Side-chain changes in a nanobody designed against CheY

The target is the chemotaxis response regulator CheY from Chitinophaga: MIKSILLIDDDADEISILNEAVEMAGSDSTCDWAEGAEKAYGVLRITKPDLILLDYNMPGADGLMCLTEIKKKKELQHIPVIMYSTCINFDMQREAMIKGAFRCIQKPASVYDLVKELKYLFAEV

The starting binder is a nanobody: QVQLQESGGGLVQAGGSLRLSCAASGRISSKLWIGWFRQAPGKEREFVATVKLKRGFTVYADFVKGRFTLSRDNAKNMVYLQMNSLKPEDTAVYYCGARESGDRIRRPGSYDYWGQGTQVTVSS

Here is the predicted structure of the unmutated complex.
């Protein structure tokens, strides 16, 4: 079902973490990485992932703006976007959901917890 | 630029517990990983567990099997390794190491900063 995941995050460690969790989940999904919103727009011009994990707090442009730009585009607006951040409060969740996020997830503290989240997400999308 | 100091080692009977501490000082970046490694006599340094300090993300070696737990106190830049159900094969010098990248975090040769080590001895 989910064949491709785009991670939009300014921290290179996060793609390494995600790749490990996808492998441990037994998924053959592929993960692409965009270092920030501008790189993400370039990637999304060329490819259409099945799922986007979007860091809420990135230098230069926040994830909420990136979410809004993605949801403006007719060819992209159907792609589920998960807001994926170390710190997510109620107001951040509410604003993201209003802007069209599929869900907000706090970044798990372990690869095992991330595997659980991925399996749950793969069953729902 | 990062200094590391281990403490908490000692002699304990099989089945017992110890808590190791790693104090980090100096330049602590948001990319810093702090890992525990161990070295038994005649063996190479072996990965035990590591955490991306500011993110709180942890990785454990398979042999740990829930017996060891990493925790941290970011206000003090401390990383703790709680070791339960200790076995004689856990006997080693335990080192904390630091690295500013998540790539190859299980490889001791990738870590740039090391503490002096603390001896853990588990008697049968």
């Amino acid at each position: 079902m989910i064949k491709s995941i785009l991670l939009i995050d300014d921290d290179a460690d996060e793609i390494s973490i995600l790749n490990e969790a996808v492998e441990m989940a037994g998924s053959d999904s592929t993960c692409d990485w965009a270092e920030g919103a501008e790189k993400a727009y370039g990637v999304l011009r060329i490819t259409k992932p099945d799922l986007i994990l979007l860091d809420y707090n990135m230098p230069g442009a926040d994830g909420l703006m990136c979410l809004t730009e993605i949801k403006k585009k007719k060819e992209l607006q159907h792609i589920p976007v998960i807001m994926y951040s170390t710190c997510i409060n109620f107001d951040m969740q509410r604003e993201a959901m209003i802007k069209g996020a599929f869900r907000c997830i706090q970044k798990p503290a372990s690869v095992y917890d991330l595997v659980k989240e991925l399996k749950y997400l793969f069953a729902e999308v | 630029q990062v200094q590391l100091q281990e403490s908490g080692g000692g002699l304990v009977q099989a089945g017992g517990s110890l808590r190791l501490s790693c104090a980090a000082s100096g330049r602590i970046s948001s990319k810093l990983w702090i890992g525990w490694f161990r070295q038994a006599p005649g063996k190479e340094r072996e990965f035990v567990a590591t955490v991306k300090l500011k993110r709180g993300f942890t990785v454990y070696a398979d042999f740990v099997k829930g017996r060891f737990t990493l925790s941290r106190d970011n206000a003090k830049n401390m990383v703790y390794l709680q070791m339960n159900s200790l076995k004689p094969e856990d006997t080693a010098v335990y080192y904390c190491g630091a690295r500013e990248s998540g790539d190859r975090i299980r490889r001791p040769g990738s870590y740039d900063y090391w503490g002096q080590g603390t001896q853990v001895t588990v008697s049968s």

Residues are numbered sequentially along each chain, without an antibody numbering scheme. The site combines an acidic stretch of the target, running from loop residue Asp11 to helical Asp13, Glu14, Ile17 and Glu20, with the segment from Lys107 to Val111. The nanobody approaches it with all three binding loops, CDR1, CDR2 and CDR3. All structures and binding outcomes here are computed, and none has been measured. Each mutant is made from, and compared with, the best design so far, called the template.

1. Introducing lysine 52 to histidine into the binder decreases its predicted affinity. In CDR2 of the template, Lys52 forms salt bridges with target Asp11 and Asp13 and packs against Asp13. Histidine is shorter and mostly uncharged, so it probably cannot serve both carboxylates. The mutant has no reliably modelled position on the target.

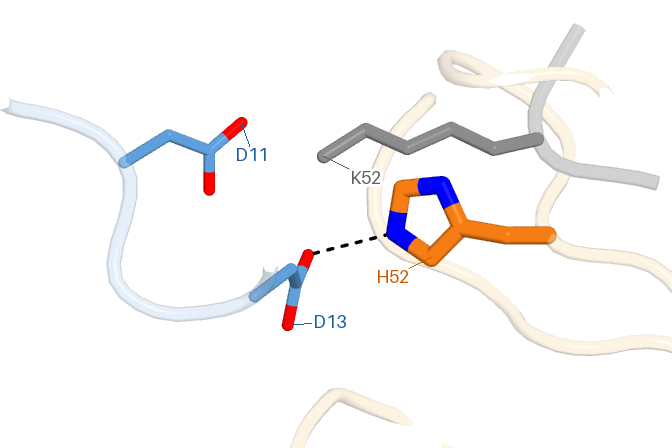
Lysine 52 to histidine beside target Asp11 and Asp13, with the old side chain gray, the new one orange and target residues blue. Here and below, any dashes link polar atoms that lie close in one sampled model; the text goes by what most predictions agree on, which may be fewer bonds.

2. Incorporating arginine 55 to leucine and aspartate 103 to arginine is expected to reduce affinity sharply. Binder Arg55, in CDR2, forms a salt bridge with target Glu14, hydrogen bonds to the Pro108 backbone, and packs against Glu14 and the like-charged Lys107. Leucine can make neither polar interaction. Binder Asp103, in CDR3, has no stable contact to lose, so suspicion falls on position 55, although no dependable complex emerges to confirm it.

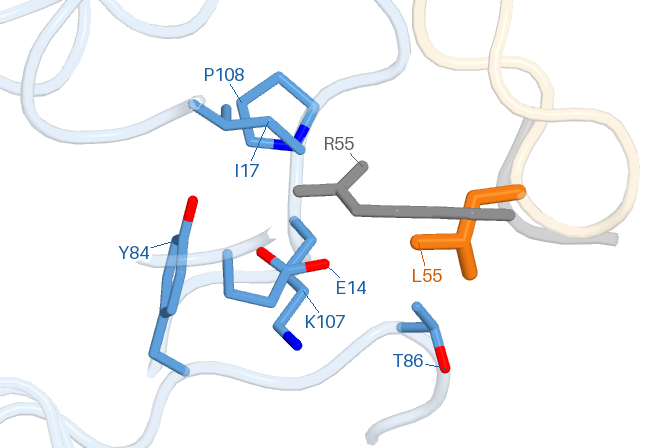
Arginine 55 to leucine, with target Glu14, Lys107, Pro108 and their neighbours.

3. With arginine 55 to lysine and glycine 56 to isoleucine, predicted affinity goes far down. Lysine keeps the charge but lacks the broad guanidinium group that links target Glu14 and Pro108. Binder Gly56 only grazes target Ala109, yet a branched replacement could strain CDR2. The mutant's placement is uncertain, and either change may be responsible.

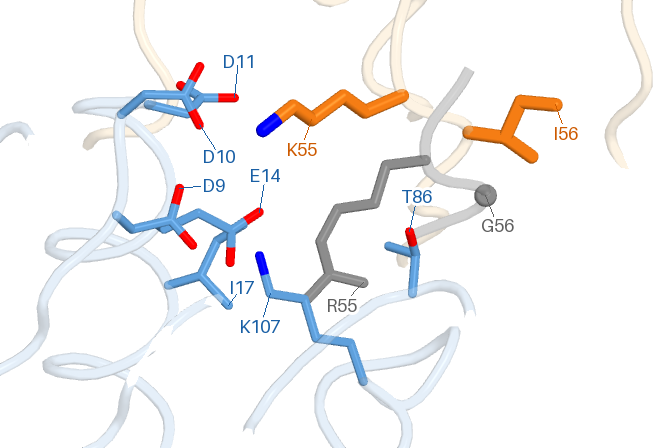
Arginine 55 to lysine and glycine 56 to isoleucine, with target residues including Asp11, Glu14 and Lys107.

4. The short version for tryptophan 33 to valine is that worse binding is predicted. Binder Trp33, in CDR1, donates a hydrogen bond to target Asp13. Valine has no side-chain donor and fills much less space, which plausibly explains why this mutant finds no settled orientation.

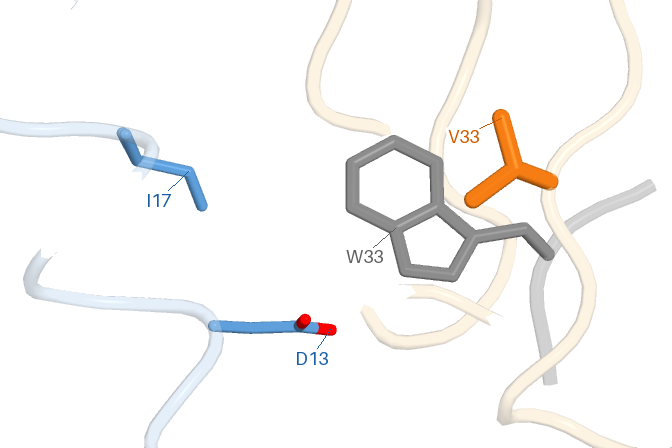
Tryptophan 33 to valine near target Asp13 and Ile17.

5. In the presence of arginine 55 to aspartate and serine 101 to aspartate, modelled binding appears greatly diminished. The first change replaces the partner of target Glu14 with a like charge. The second puts an acid in CDR3 where serine brushes target Asp13. Repulsion is plausible at both places, but the complex is too uncertain to apportion it.

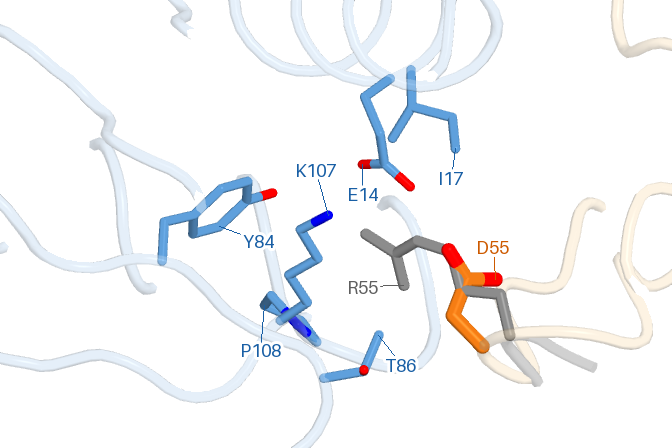
Arginine 55 to aspartate, laid onto the template's pose, with target residues including Glu14 and Lys107.

6. Swapped into the template, glycine 56 to serine and serine 101 to threonine severely impair predicted binding, leaving no trustworthy pose. The original residues only skim target Ala109 and Asp13, respectively, so contacts do not explain the loss. An effect on loop shape is possible.

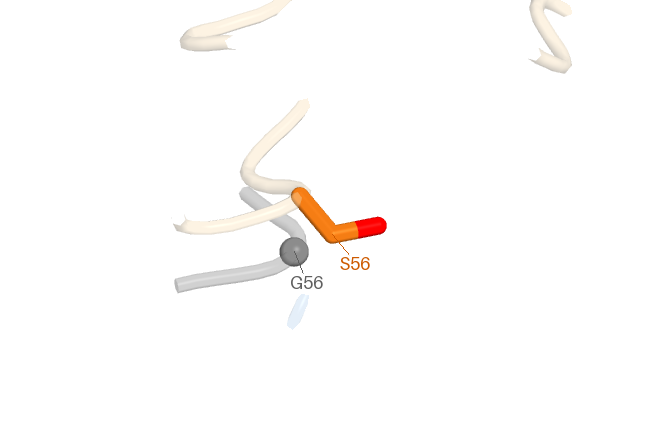
Glycine 56 to serine, with no target residue near enough to be drawn.

7. Introducing phenylalanine 57 to asparagine and arginine 106 to glutamate lowers predicted affinity. Binder Phe57, in CDR2, lies against target Ile17, Ala109, Ser110 and Val111, a mostly nonpolar patch that a small amide would cover poorly. In CDR3, glutamate reverses the charge that pairs with target Glu20. Either could account for the failure to dock convincingly.

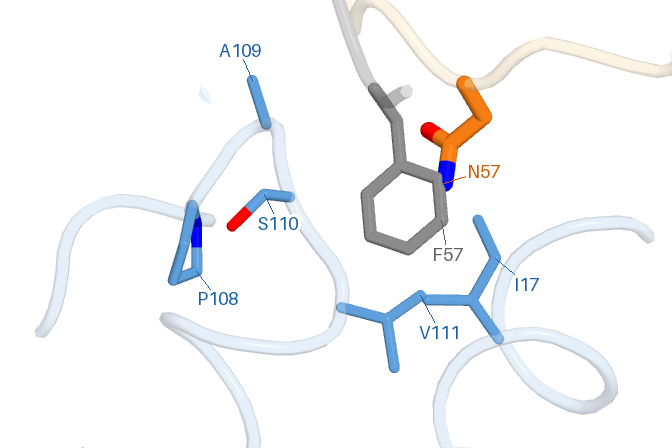
Phenylalanine 57 to asparagine, with target Ile17 and Pro108 through Val111.

8. Incorporating arginine 55 to leucine and glycine 102 to serine is predicted to reduce affinity greatly. Leucine again removes the polar links to target Glu14 and Pro108. Binder Gly102, in CDR3, hydrogen bonds to target Asp13 through its backbone, which serine could in principle also do. No clear binding mode survives, and the effect of serine alone remains unknown.

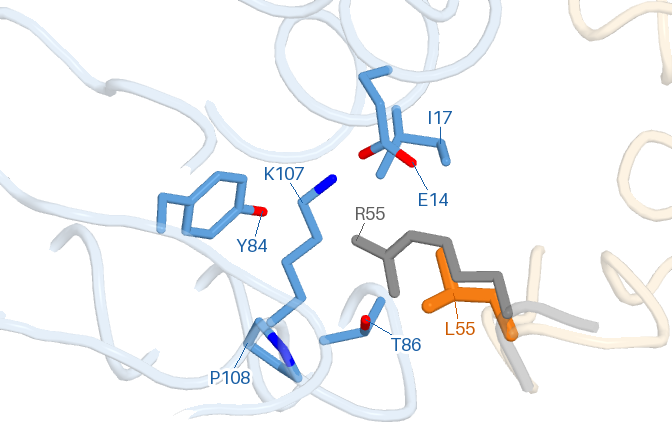
Arginine 55 to leucine among target residues including Glu14, Tyr84 and Lys107.

9. For phenylalanine 57 to lysine and aspartate 103 to tyrosine, predicted affinity is far down, with no well-defined complex. Lysine brings a charge to the patch around target Ile17 and Val111, whereas binder position 103 has no lasting contact to give up. Losing the ring is the likelier cause, though it is not isolated.

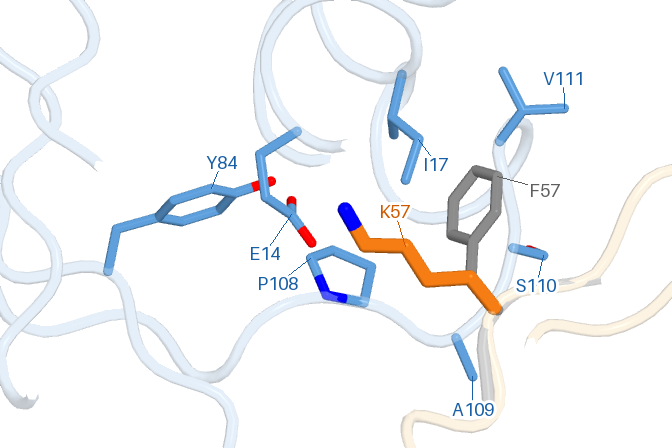
Phenylalanine 57 to lysine, laid onto the template's pose, with target residues including Ile17, Ala109 and Val111.

10. The verdict on serine 101 to tyrosine and aspartate 103 to asparagine is that predicted binding stays about the same. Binder Tyr101 touches target Asp13 as lightly as serine does, and Asn103 stays clear of steady contact. Both positions appear peripheral. The starting design remains the template.

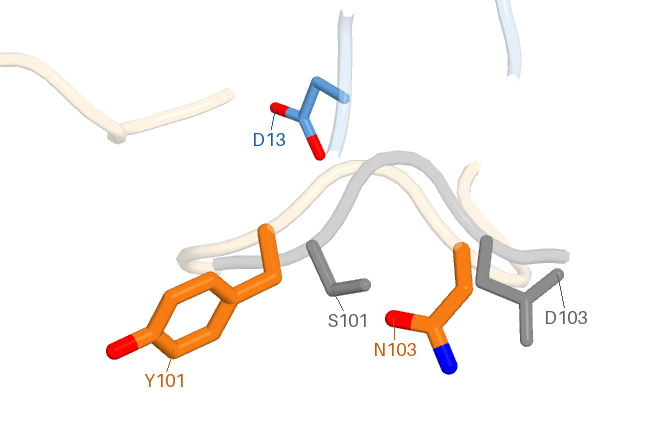
Serine 101 to tyrosine and aspartate 103 to asparagine, with target Asp13.

11. In the presence of threonine 58 to tyrosine and aspartate 103 to lysine, modelled binding appears enhanced. Position 58, in CDR2, keeps its backbone-to-backbone hydrogen bond with target Ala109 and exchanges threonine's additional hydrogen bond for packing against that residue. Binder Lys31, in CDR1, also comes to rest on target Asp11. Lys103 makes no steady contact, but its charge may suit the acidic site, so credit cannot be assigned. Both changes enter the template.

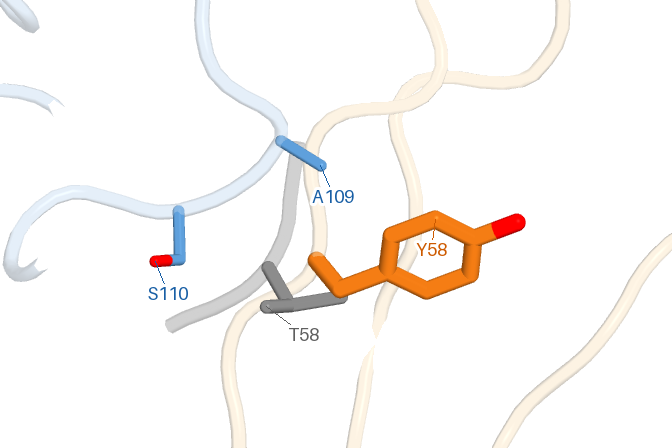
Threonine 58 to tyrosine beside target Ala109 and Ser110.

12. Swapped into this template, lysine 52 to histidine and arginine 55 to glutamine strongly impair predicted binding. Together they remove the positive charges that pair with target Asp11, Asp13 and Glu14. Hydrogen bonding by largely neutral side chains seems a poor substitute, and the nanobody can no longer be placed with confidence.

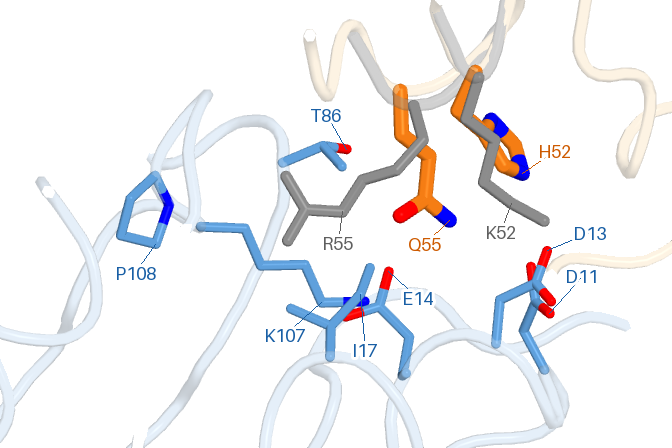
Lysine 52 to histidine and arginine 55 to glutamine, laid onto the template's pose, with target residues including Asp11, Asp13 and Glu14.

13. Introducing glycine 56 to proline and arginine 106 to lysine increases predicted affinity. Binder Pro56 lightly touches target Pro108 as well as Ala109, while Lys106 gives up the salt bridge to target Glu20, which is evidently dispensable here. These contacts hardly explain a gain. Proline may hold CDR2 in a useful shape, but it is not tested alone. Both changes are carried forward.

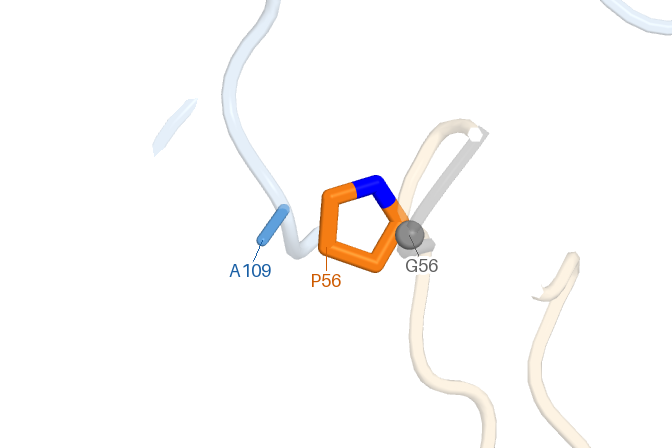
Glycine 56 to proline next to target Ala109.

14. Incorporating lysine 52 to arginine and arginine 104 to glycine is expected to reduce affinity steeply. Arg52 keeps both salt bridges, to target Asp11 and Asp13, and position 104 in CDR3 has no stable contact before or after. The surrounding fit shifts, however. Binder Lys31, Trp33 and Tyr58 lose their packing on target Asp11, Asp13 and Ala109, respectively. Instead, Trp33 meets target Ile17, Phe57 reaches Leu114, and Tyr58 adds a backbone hydrogen bond with Val111. The bulkier arginine may displace the binder, or glycine may loosen CDR3.

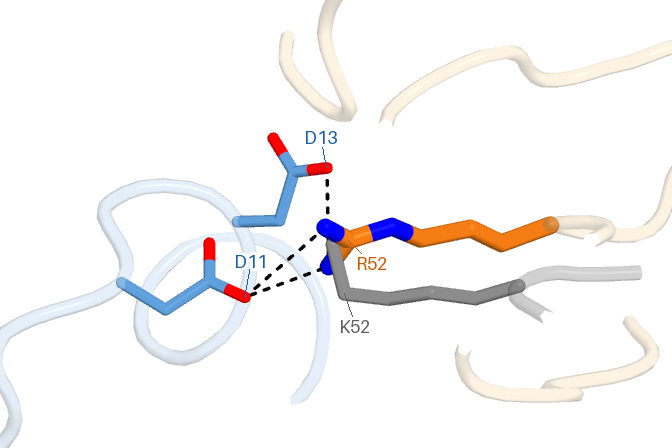
Lysine 52 to arginine with target Asp11 and Asp13.

15. With lysine 31 to tyrosine and phenylalanine 57 to methionine, predicted affinity drops a long way. Binder Tyr31 still packs on target Asp11 and adds a hydrogen bond to Asp10, but gives up a positive charge near these acids. Binder Met57 retains target Ile17, Ala109 and Ser110 while losing Val111. Poorer coverage of that patch would fit the other mutants at position 57, though either change could be the cause.

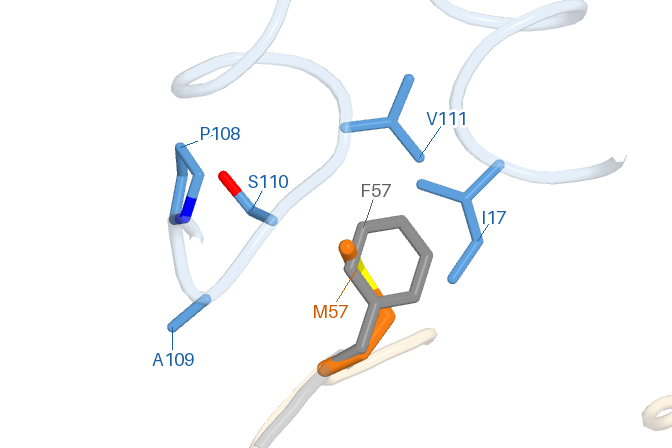
Phenylalanine 57 to methionine, with target Ile17 and Pro108 through Val111.

16. In short, tyrosine 58 to leucine is predicted to bind much worse, and it yields no credible pose. Leucine could in principle keep the backbone hydrogen bond with target Ala109, so this single change shows that the side chain matters. Tyrosine's flat ring may fit against Ala109 in a way leucine cannot. Since threonine also supports a complex, a ring is not essential.

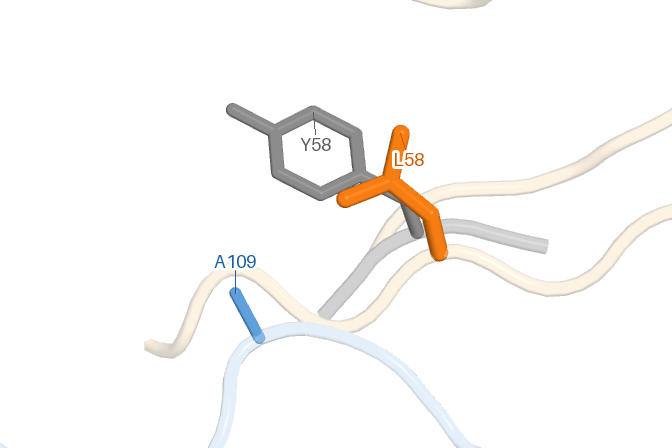
Tyrosine 58 to leucine beside target Ala109.

17. In the presence of arginine 55 to leucine and proline 56 to tyrosine, modelled binding appears much diminished. The binder loses its polar links to target Glu14 and Pro108, along with any stiffening that proline provides beside Pro108 and Ala109. As with the earlier mutants carrying Leu55, its position is unresolved.

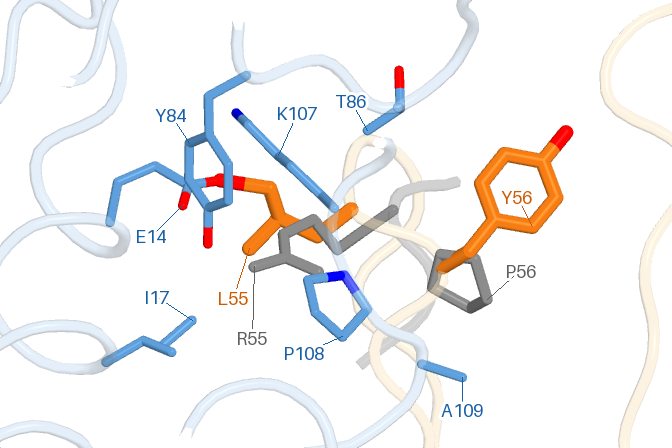
Arginine 55 to leucine and proline 56 to tyrosine, with target residues including Glu14, Lys107, Pro108 and Ala109.

18. Swapped into the template, glycine 102 to tyrosine boosts predicted binding. The backbone hydrogen bond to target Asp13 persists, while the new ring lies along the helix against Asp13, Ser16, Ile17 and Glu20, and a hydrogen bond forms to Glu20. This added surface apparently outweighs the packing that binder Lys31, Lys52 and Arg55 lose on target Asp11, Asp13 and Glu14, respectively. The change is kept.

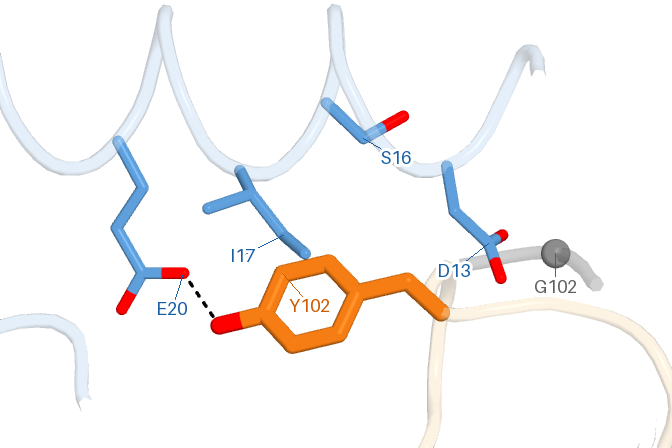
Glycine 102 to tyrosine, with the old binder laid onto the new pose, beside target Asp13, Ser16, Ile17 and Glu20.

Mutant 18 is the best design overall, with a confidently modelled interface and far better predicted binding than the start. It carries Pro56, Tyr58, Tyr102, Lys103 and Lys106, and its sequence is: QVQLQESGGGLVQAGGSLRLSCAASGRISSKLWIGWFRQAPGKEREFVATVKLKRPFYVYADFVKGRFTLSRDNAKNMVYLQMNSLKPEDTAVYYCGARESYKRIKRPGSYDYWGQGTQVTVSS

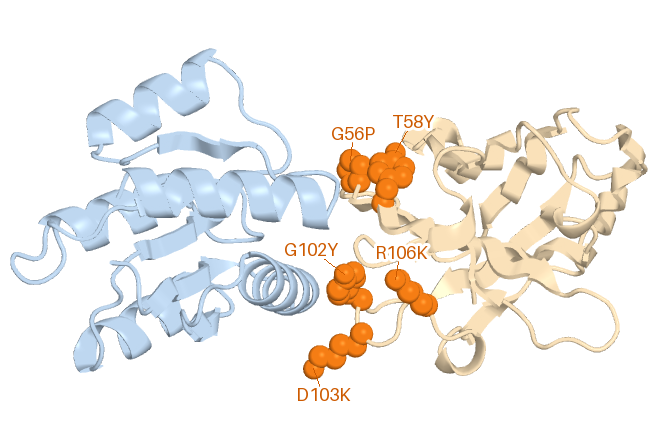
The final complex, with the target pale blue, the binder pale orange and side chains that differ from the start as orange spheres.

The predictions favor a binder that meets the target's acids with well-placed charges and donors. Binder Lys52 pairs with Asp11 and Asp13, Trp33 hydrogen bonds to Asp13, and Arg55 links Glu14 to the Pro108 backbone. Every mutant that alters one of these three fares worse, even when charge is preserved, although Arg55 is never changed alone.

Around those anchors, the predictions favor aromatic side chains: Phe57 over target Ile17 and Val111, Tyr58 against Ala109, and Tyr102 along the helix, where it reaches Glu20. The binder's backbone hydrogen bonds at 58 and 102 persist through these gains. Pro56, Lys103 and Lys106 accompany improvements without individual proof. What the predictions disfavor is removing positive charge opposite Asp11, Asp13 and Glu14, or replacing the rings at binder positions 33, 57 and 58 with the aliphatic or polar side chains tried here.